The target is a bacterial ShKT domain-containing protein.

Target sequence: MKRYRINKNTSNNPNGNNEVHNEDCYFYSRILSYEDLGLHVNCQSAVAEAKRRCYVRADGCKTCSPTCHRG

Starting antibody Fv, with heavy (HC) and light (LC) chains each numbered sequentially: VH: QVQLQESGPGLVKPSETLSLTCTVSGGSISGYFLSWVRQPPGKGLEWIGYINRRGITNYNPSLKSRLTISVDMSKSQFSLTLSSATAADTAVYYCARDSDDEYINAIAYWGQGTLVTVSS VL: DIVMTQSPLSLPVTPGEPASISCRSSQSFPKELDHNLLAWYLQKPGQSPQLLIYLVSNRFSGVPDRFSGSGSGTDFTLKISRVEAEDVGVYYCMQSQDERPTFGQGTRLEIK

Folding the sequences together gives this model.
Amino acid sequence: MKRYRINKNTSNNPNGNNEVHNEDCYFYSRILSYEDLGLHVNCQSAVAEAKRRCYVRADGCKTCSPTCHRG
Amino acid sequence: QVQLQESGPGLVKPSETLSLTCTVSGGSISGYFLSWVRQPPGKGLEWIGYINRRGITNYNPSLKSRLTISVDMSKSQFSLTLSSATAADTAVYYCARDSDDEYINAIAYWGQGTLVTVSS
Amino acid sequence: DIVMTQSPLSLPVTPGEPASISCRSSQSFPKELDHNLLAWYLQKPGQSPQLLIYLVSNRFSGVPDRFSGSGSGTDFTLKISRVEAEDVGVYYCMQSQDERPTFGQGTRLEIK
């Protein structure tokens, strides 16, 4: 299991998607405005939790969560 | 006050392995990105790579095939090895650590640098 | 790789005058972050680099307010409102926006 975060601010994201990042991701510690999603066995679980918290367009980071990345 | 110090041989023969160690005092290496940067004499800075708190490395692609960065938490040290050294690897080598403040997300602490010369 | 191009490469300045250093990226920064990880460093003669500016425009602790940073898109600028003798050295911009951080080639600031 790995800890996941989701970025809150999407002002630089051309598609407006919030992205989930696991704790090994380059971006995990570099997100300034985020919400902690807790521990998840995979990115599918983390994205599902993010959507439950009303991040309706939640997506996986292209780098650390490619199987959950839609663009 | 966080202090970093590079140590290792200043002269390396071509084709041999360049090996350096960074010792961190006055602060932690746990929870931070730990980086190596080099500067050939009279030239600019070149990022070599980093290792994070979980041992995940990220390397400059031009060096990746020859490069290993590792950490020893018990000694508060992290290390660089660069195999098959050539004259192009002659540089001042810096170790570095990110700022204490998560919001900064930038290298804030640098070692003094150590010159490594690759020469016959 | 994102290439950071600085201009000018050499900047002679009379003490008390302003200075401006440009840093341009070869491509837009990747959008995984909602902010730009663009920093400026000063390497004084014989010293290690020291952090001046982070996140484009924020001064690091202890950096005088005559230093300011700005920029967006691909264009970033470091300004010194009134150059002092202690400001001599080589200035580098650095992006750490993606997994391959890169430095600009450096701008040498000298007192003439």

All structures and binding effects here are computed predictions that only experiments could confirm.

## Candidate 1

What is the net effect of HC R53Y with LC H35L and L37D? A predicted loss in binding. Neither these loop edits nor the starting design, our parent, yield a reliable pose, so contacts cannot explain it.

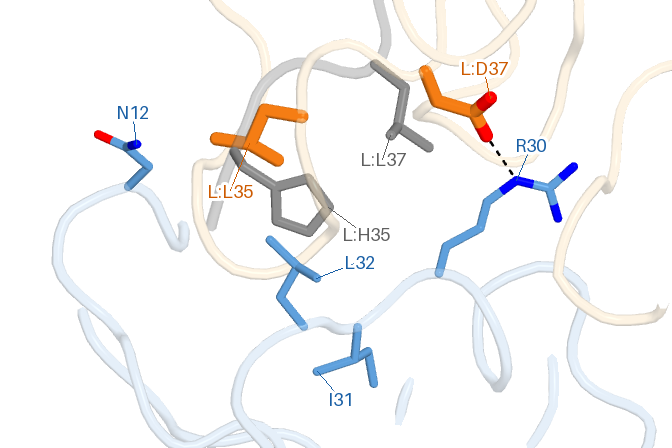
LC H35L and L37D near target Asn12, Arg30, Ile31 and Leu32, with old side chains gray, new ones orange and target residues blue. Each close-up shows one of several predicted models, with close polar atoms joined by dashes; a bond that most other predictions lack is treated as absent in the text.

## Candidate 2

How do LC L33F, D34G and N36L rate? Harmful, by prediction. They make CDR-L1 less polar, and its placement on the target stays uncertain.

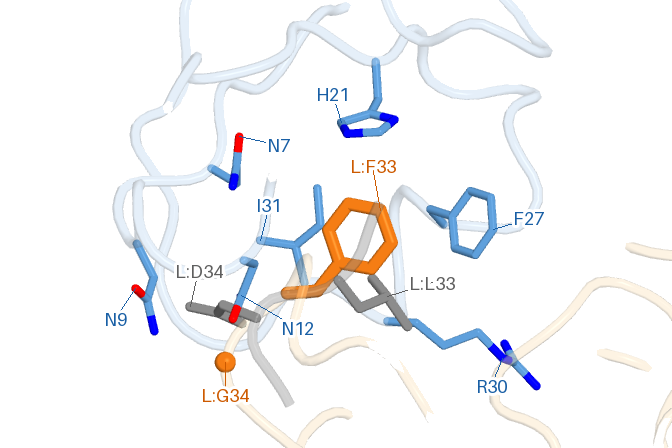
LC L33F and D34G near target Asn9, Asn12, Phe27 and Arg30.

## Candidate 3

Is binding worse or better with HC R54G? Neither; it is modelled as about the same. CDR-H2 gives up a positive charge, still without a dependable pose, and the parent stays.

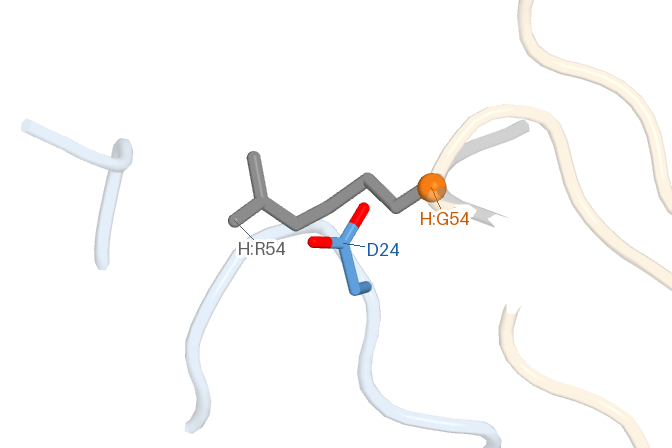
HC R54G near target Asp24, with the old binder overlaid on the new pose.

## Candidate 4

Would ordering HC Y50S and Y103H with LC L33P get you a better binder? No, a worse one is expected. Two tyrosines go and proline constrains CDR-L1, but no trustworthy pose shows which matters.

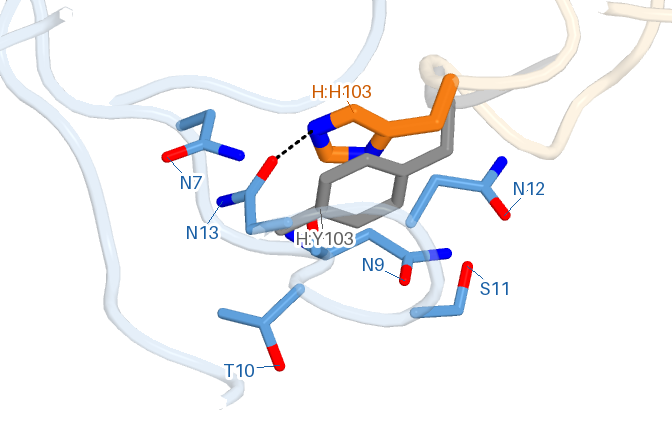
HC Y103H near target Asn9, Asn12 and Asn13, with the old binder overlaid on the new pose.

## Candidate 5

What is the net effect of HC F33A with LC E32S and L33R? A computed loss. CDR-H1 loses a ring and CDR-L1 becomes more positive, with the docking again unresolved.

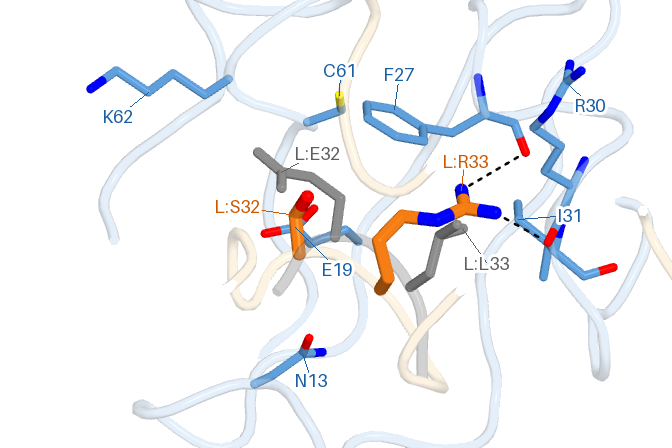
LC L33R and E32S near target Glu19, Phe27, Arg30 and Ile31.

## Candidate 6

How would you rate HC R54Y with LC L37I and P101I? Most likely harmful, the prediction says. With no settled pose the cause is unclear, and the starting design remains the parent.

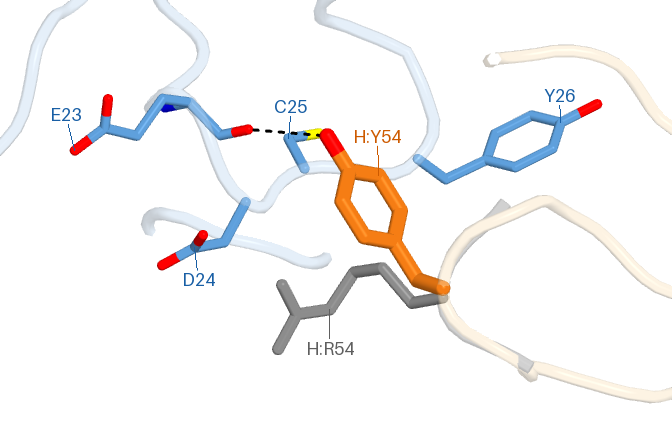
HC R54Y near target Glu23, Asp24 and Tyr26, with the old binder overlaid on the new pose.

## Candidate 7

Is binding worse or better with HC N105L plus LC Q97N and P101Y? Better, as predicted, and a credible pose emerges. In CDR-H3, Leu105 rests against target Arg30 and Leu32. In CDR-L3, Tyr101 hydrogen-bonds to target Arg30, while Asn97 only grazes target Tyr26 and Phe27.

Leucine plausibly suits the nonpolar surface of a leucine and an arginine stem, and tyrosine offers a hydroxyl that proline lacks. No edit can take sole credit, and all three enter the new parent.

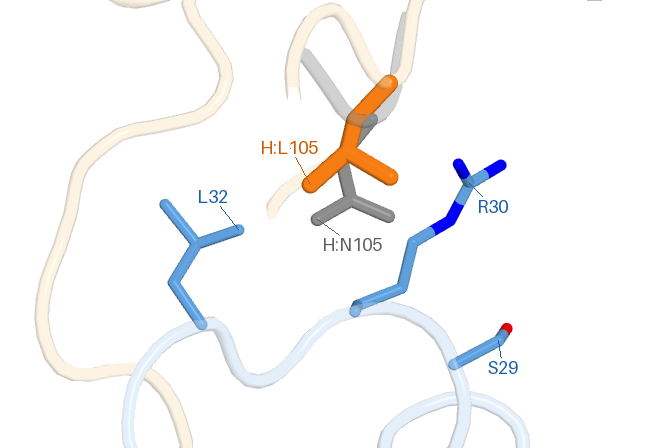
HC N105L beside target Ser29, Arg30 and Leu32.

## Candidate 8

Would ordering LC L33F alone get you a better binder? No, a far worse one is predicted. Leu33 nestles against target Phe27, Arg30 and Ile31, and its backbone hydrogen-bonds to target Asn12. With phenylalanine the pose becomes unreliable, suggesting that the rigid ring is too bulky here.

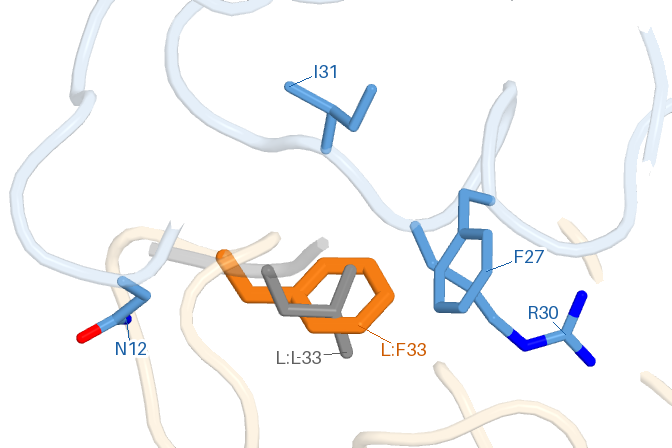
LC L33F beside target Asn12, Phe27, Arg30 and Ile31.

## Candidate 9

What is the net effect of HC N52R? A large predicted gain. Asn52 in CDR-H2 makes no lasting contact, whereas the longer arginine hydrogen-bonds to the backbone of target Asp24. Neighboring HC Arg53 takes over packing on target Glu23 from HC Arg54, adding a salt bridge and a hydrogen bond to its backbone.

Reach and positive charge appear to suit this acidic patch. This candidate becomes the parent.

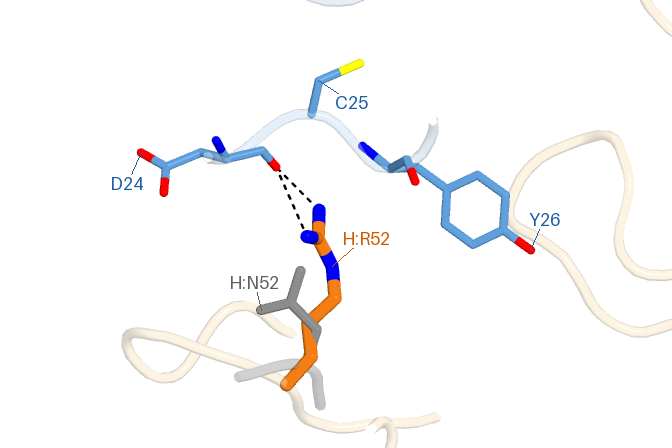
HC N52R beside target Asp24, Cys25 and Tyr26.

## Candidate 10

How do HC D98E and Y103D with LC K31H rate? Beneficial, in the model. In CDR-H3, Glu98 keeps the salt bridge to target Arg30, and position 103 still only brushes target Leu32. LC Lys31 packed against target Pro14 alone; histidine also meets Asn12 and Asn13 and hydrogen-bonds to Glu19. LC Pro30 gains contact with target Phe27, and LC Tyr101 switches its hydrogen bond from target Arg30 to Tyr26.

The compact, polar histidine ring may suit this asparagine-rich loop, though its contribution is not isolated. All three edits carry forward.

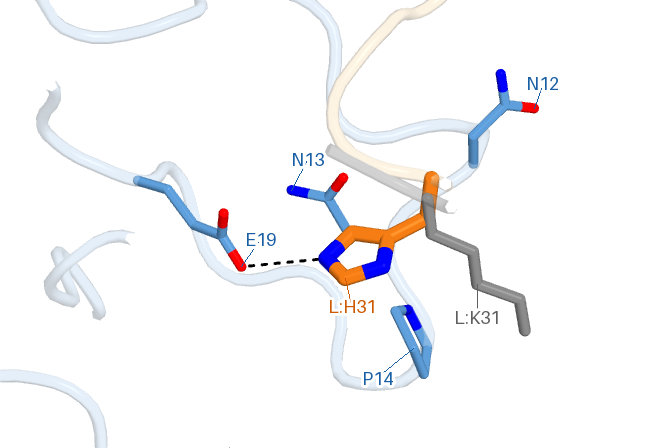
LC K31H beside target Asn12, Asn13, Pro14 and Glu19.

## Candidate 11

Is binding worse or better with HC Y32K? Neither, by prediction. This CDR-H1 position makes no sustained target contact with either side chain, and the parent is kept.

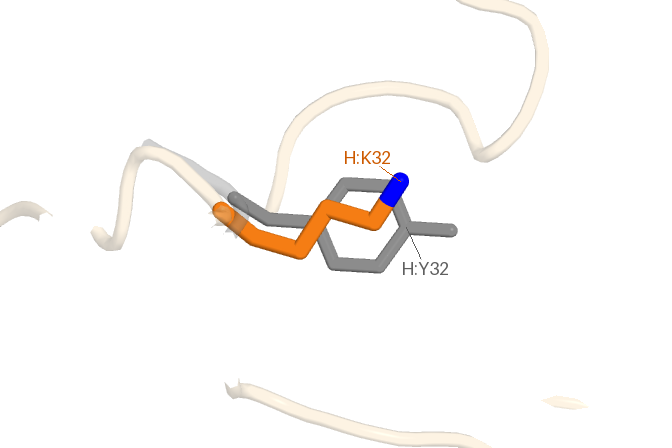
HC Y32K, with no target residue close enough to draw.

## Candidate 12

Would ordering LC L33V get you a better binder? No, a roughly equivalent one is expected. Valine keeps the backbone bond to target Asn12 and the packing on Phe27, but loses Arg30 and Ile31. LC Asp34 leaves its bond to target Asn9 to contact Ile31 and the backbone of Leu32 and Ser33. LC His35 loses target Ile31, and LC Tyr101 its bond to target Tyr26.

The loop seems to accommodate a smaller side chain by trading contacts. Leu33 stays.

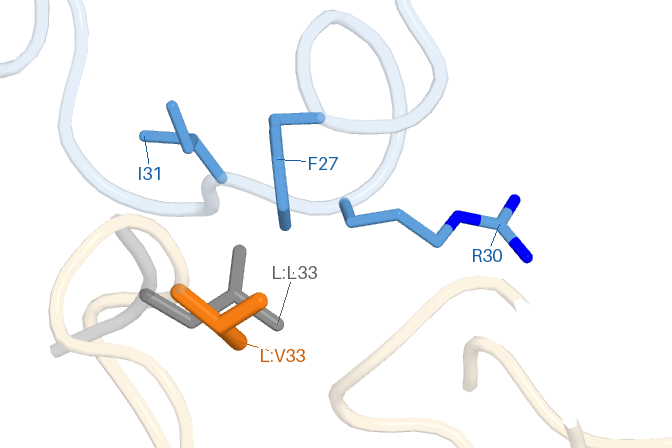
LC L33V beside target Phe27, Arg30 and Ile31.

## Candidate 13

What is the net effect of LC D34Y, E99D and Y101H? A modelled loss. Asp34 hydrogen-bonded to target Asn9, but tyrosine lies against Phe27, Arg30 and Ile31 instead. LC Asp99 still packs on target Tyr26, while LC His101 keeps only the hydrogen bond to it.

The pose shifts. CDR-L1 gains backbone bonds, but HC Glu98 loses its salt bridge to target Arg30, and HC Leu105 leaves target Arg30 and Leu32. Those losses probably outweigh the gains.

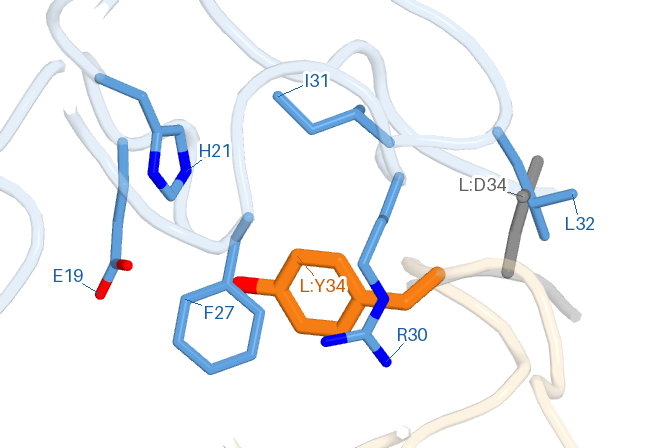
LC D34Y near target Phe27, Arg30 and Ile31, with the old binder overlaid on the new pose.

## Candidate 14

How would you rate HC R52Q and I56A with LC Y101E? Very harmful, by prediction. Gln52 loses the bond to the target Asp24 backbone, Ala56 hardly reaches the Asp24 that isoleucine packed against, and Glu101 abandons target Tyr26. HC Arg53 also releases target Glu23, though HC Arg54 picks it up. Shorter, less positive side chains seem to loosen the hold on this region.

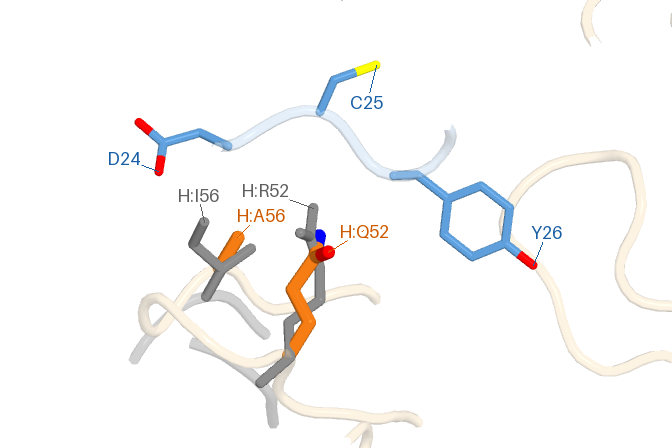
HC R52Q and I56A beside target Asp24, Cys25 and Tyr26.

## Candidate 15

Is binding worse or better with HC D103G? Neither; the computed result is about level. Glycine, like aspartate, only skims target Leu32, so Asp103 probably contributes little directly. The parent is unchanged.

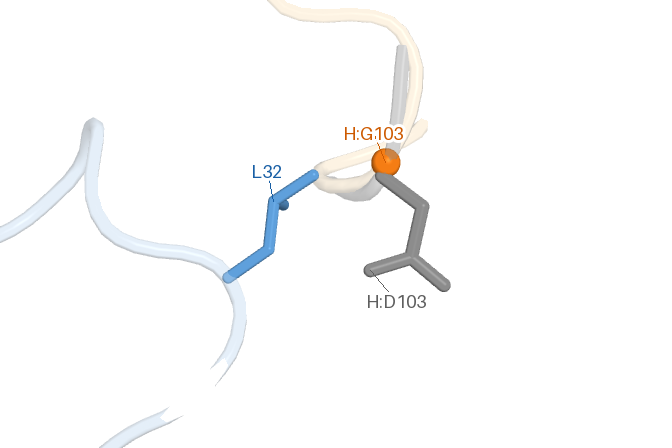
HC D103G near target Leu32.

## Candidate 16

Would ordering LC D34N, H35I and L37V get you a better binder? No, a much worse one is predicted. Asn34 extends aspartate's contact with target Asn9 into a hydrogen-bond network reaching Asn13. However, Ile35 loses histidine's bond to the target Arg30 backbone and its packing on Ile31, keeping only Leu32. Val37 falls short of target Arg30, which leucine touched. LC Pro30 and Leu55 also lose target Phe27 and Leu32, respectively.

Extra polar bonds apparently cannot replace the fit around target Arg30.

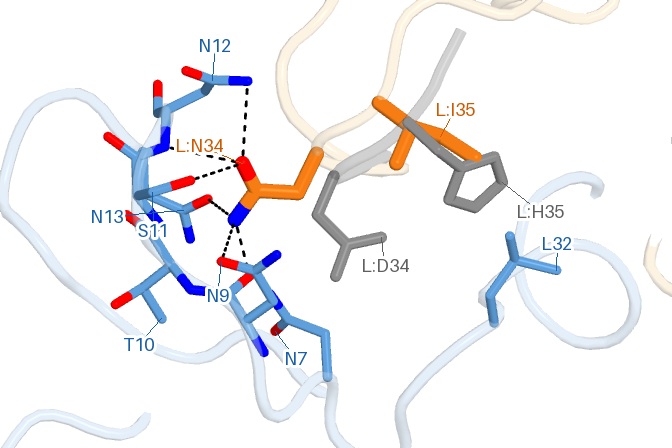
LC D34N and H35I near target Asn9, Asn12, Asn13 and Leu32.

## Candidate 17

What is the net effect of HC R52S, I56H and E98Q? A large predicted loss, with no reliable pose left. The edits replace both residues that bond to or pack on target Asp24 from positions 52 and 56, and neutralize the salt-bridge partner of target Arg30. Weakening both sites at once is a likely cause.

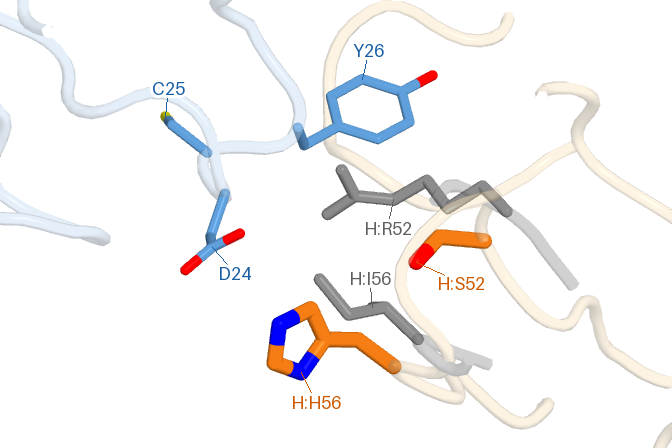
HC R52S and I56H near target Asp24, Cys25 and Tyr26.

## Candidate 18

How does LC L37Y rate? Strongly harmful, in the model. Tyrosine keeps leucine's packing on target Arg30 and adds a bond to its backbone. LC Tyr101 also bonds to target Arg30, and LC Asp34 trades target Asn9 for the Ser33 backbone. Yet HC Leu105 loses target Leu32, and LC Leu33 loses target Ile31. The ring may disturb nearby packing, though the contacts only partly explain so large a drop.

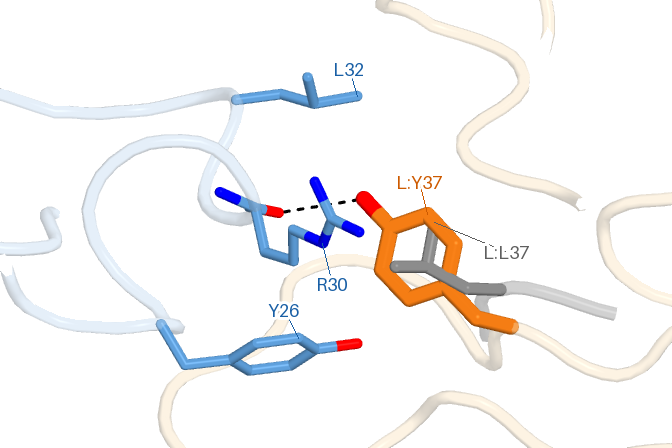
LC L37Y beside target Tyr26, Arg30 and Leu32.

## What the target wants

The best design is candidate 10, carrying HC N52R, D98E, Y103D and N105L with LC K31H, Q97N and P101Y. It is predicted to bind far better than the start, with moderate confidence in its interface.

Final sequence: VH: QVQLQESGPGLVKPSETLSLTCTVSGGSISGYFLSWVRQPPGKGLEWIGYIRRRGITNYNPSLKSRLTISVDMSKSQFSLTLSSATAADTAVYYCARESDDEDILAIAYWGQGTLVTVSS VL: DIVMTQSPLSLPVTPGEPASISCRSSQSFPHELDHNLLAWYLQKPGQSPQLLIYLVSNRFSGVPDRFSGSGSGTDFTLKISRVEAEDVGVYYCMQSNDERYTFGQGTRLEIK

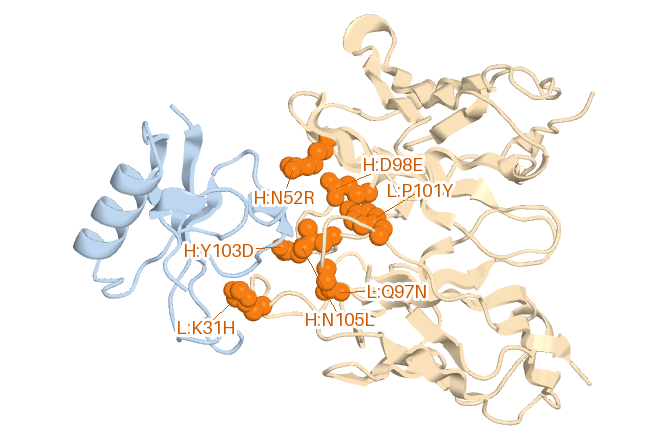
The final complex, with the target pale blue, the binder pale orange and side chains that differ from the start as orange spheres.

The predictions favor long, positive side chains facing target Glu23 and Asp24. HC Arg52 has the clearest support, backed by Arg53, Arg54 and packing from Ile56. Around target Arg30, Ile31 and Leu32, they favor an acid at HC 98, leucines at HC 105 and LC 37, a leucine or valine at LC 33, and the hydrogen-bonding LC His35. Target Tyr26 is met by the aromatic HC Phe33, HC Tyr50 and LC Tyr101, while LC His31 and Asp34 offer polar partners to the target's Asn9 to Glu19 stretch. Many of these preferences rest on grouped edits or modelled contacts alone.

HC 32 and 103 appear tolerant. The predictions argue against aromatic rings at LC 33 or 37, shortening HC Arg52, and gaining hydrogen bonds at the expense of the packing around target Arg30.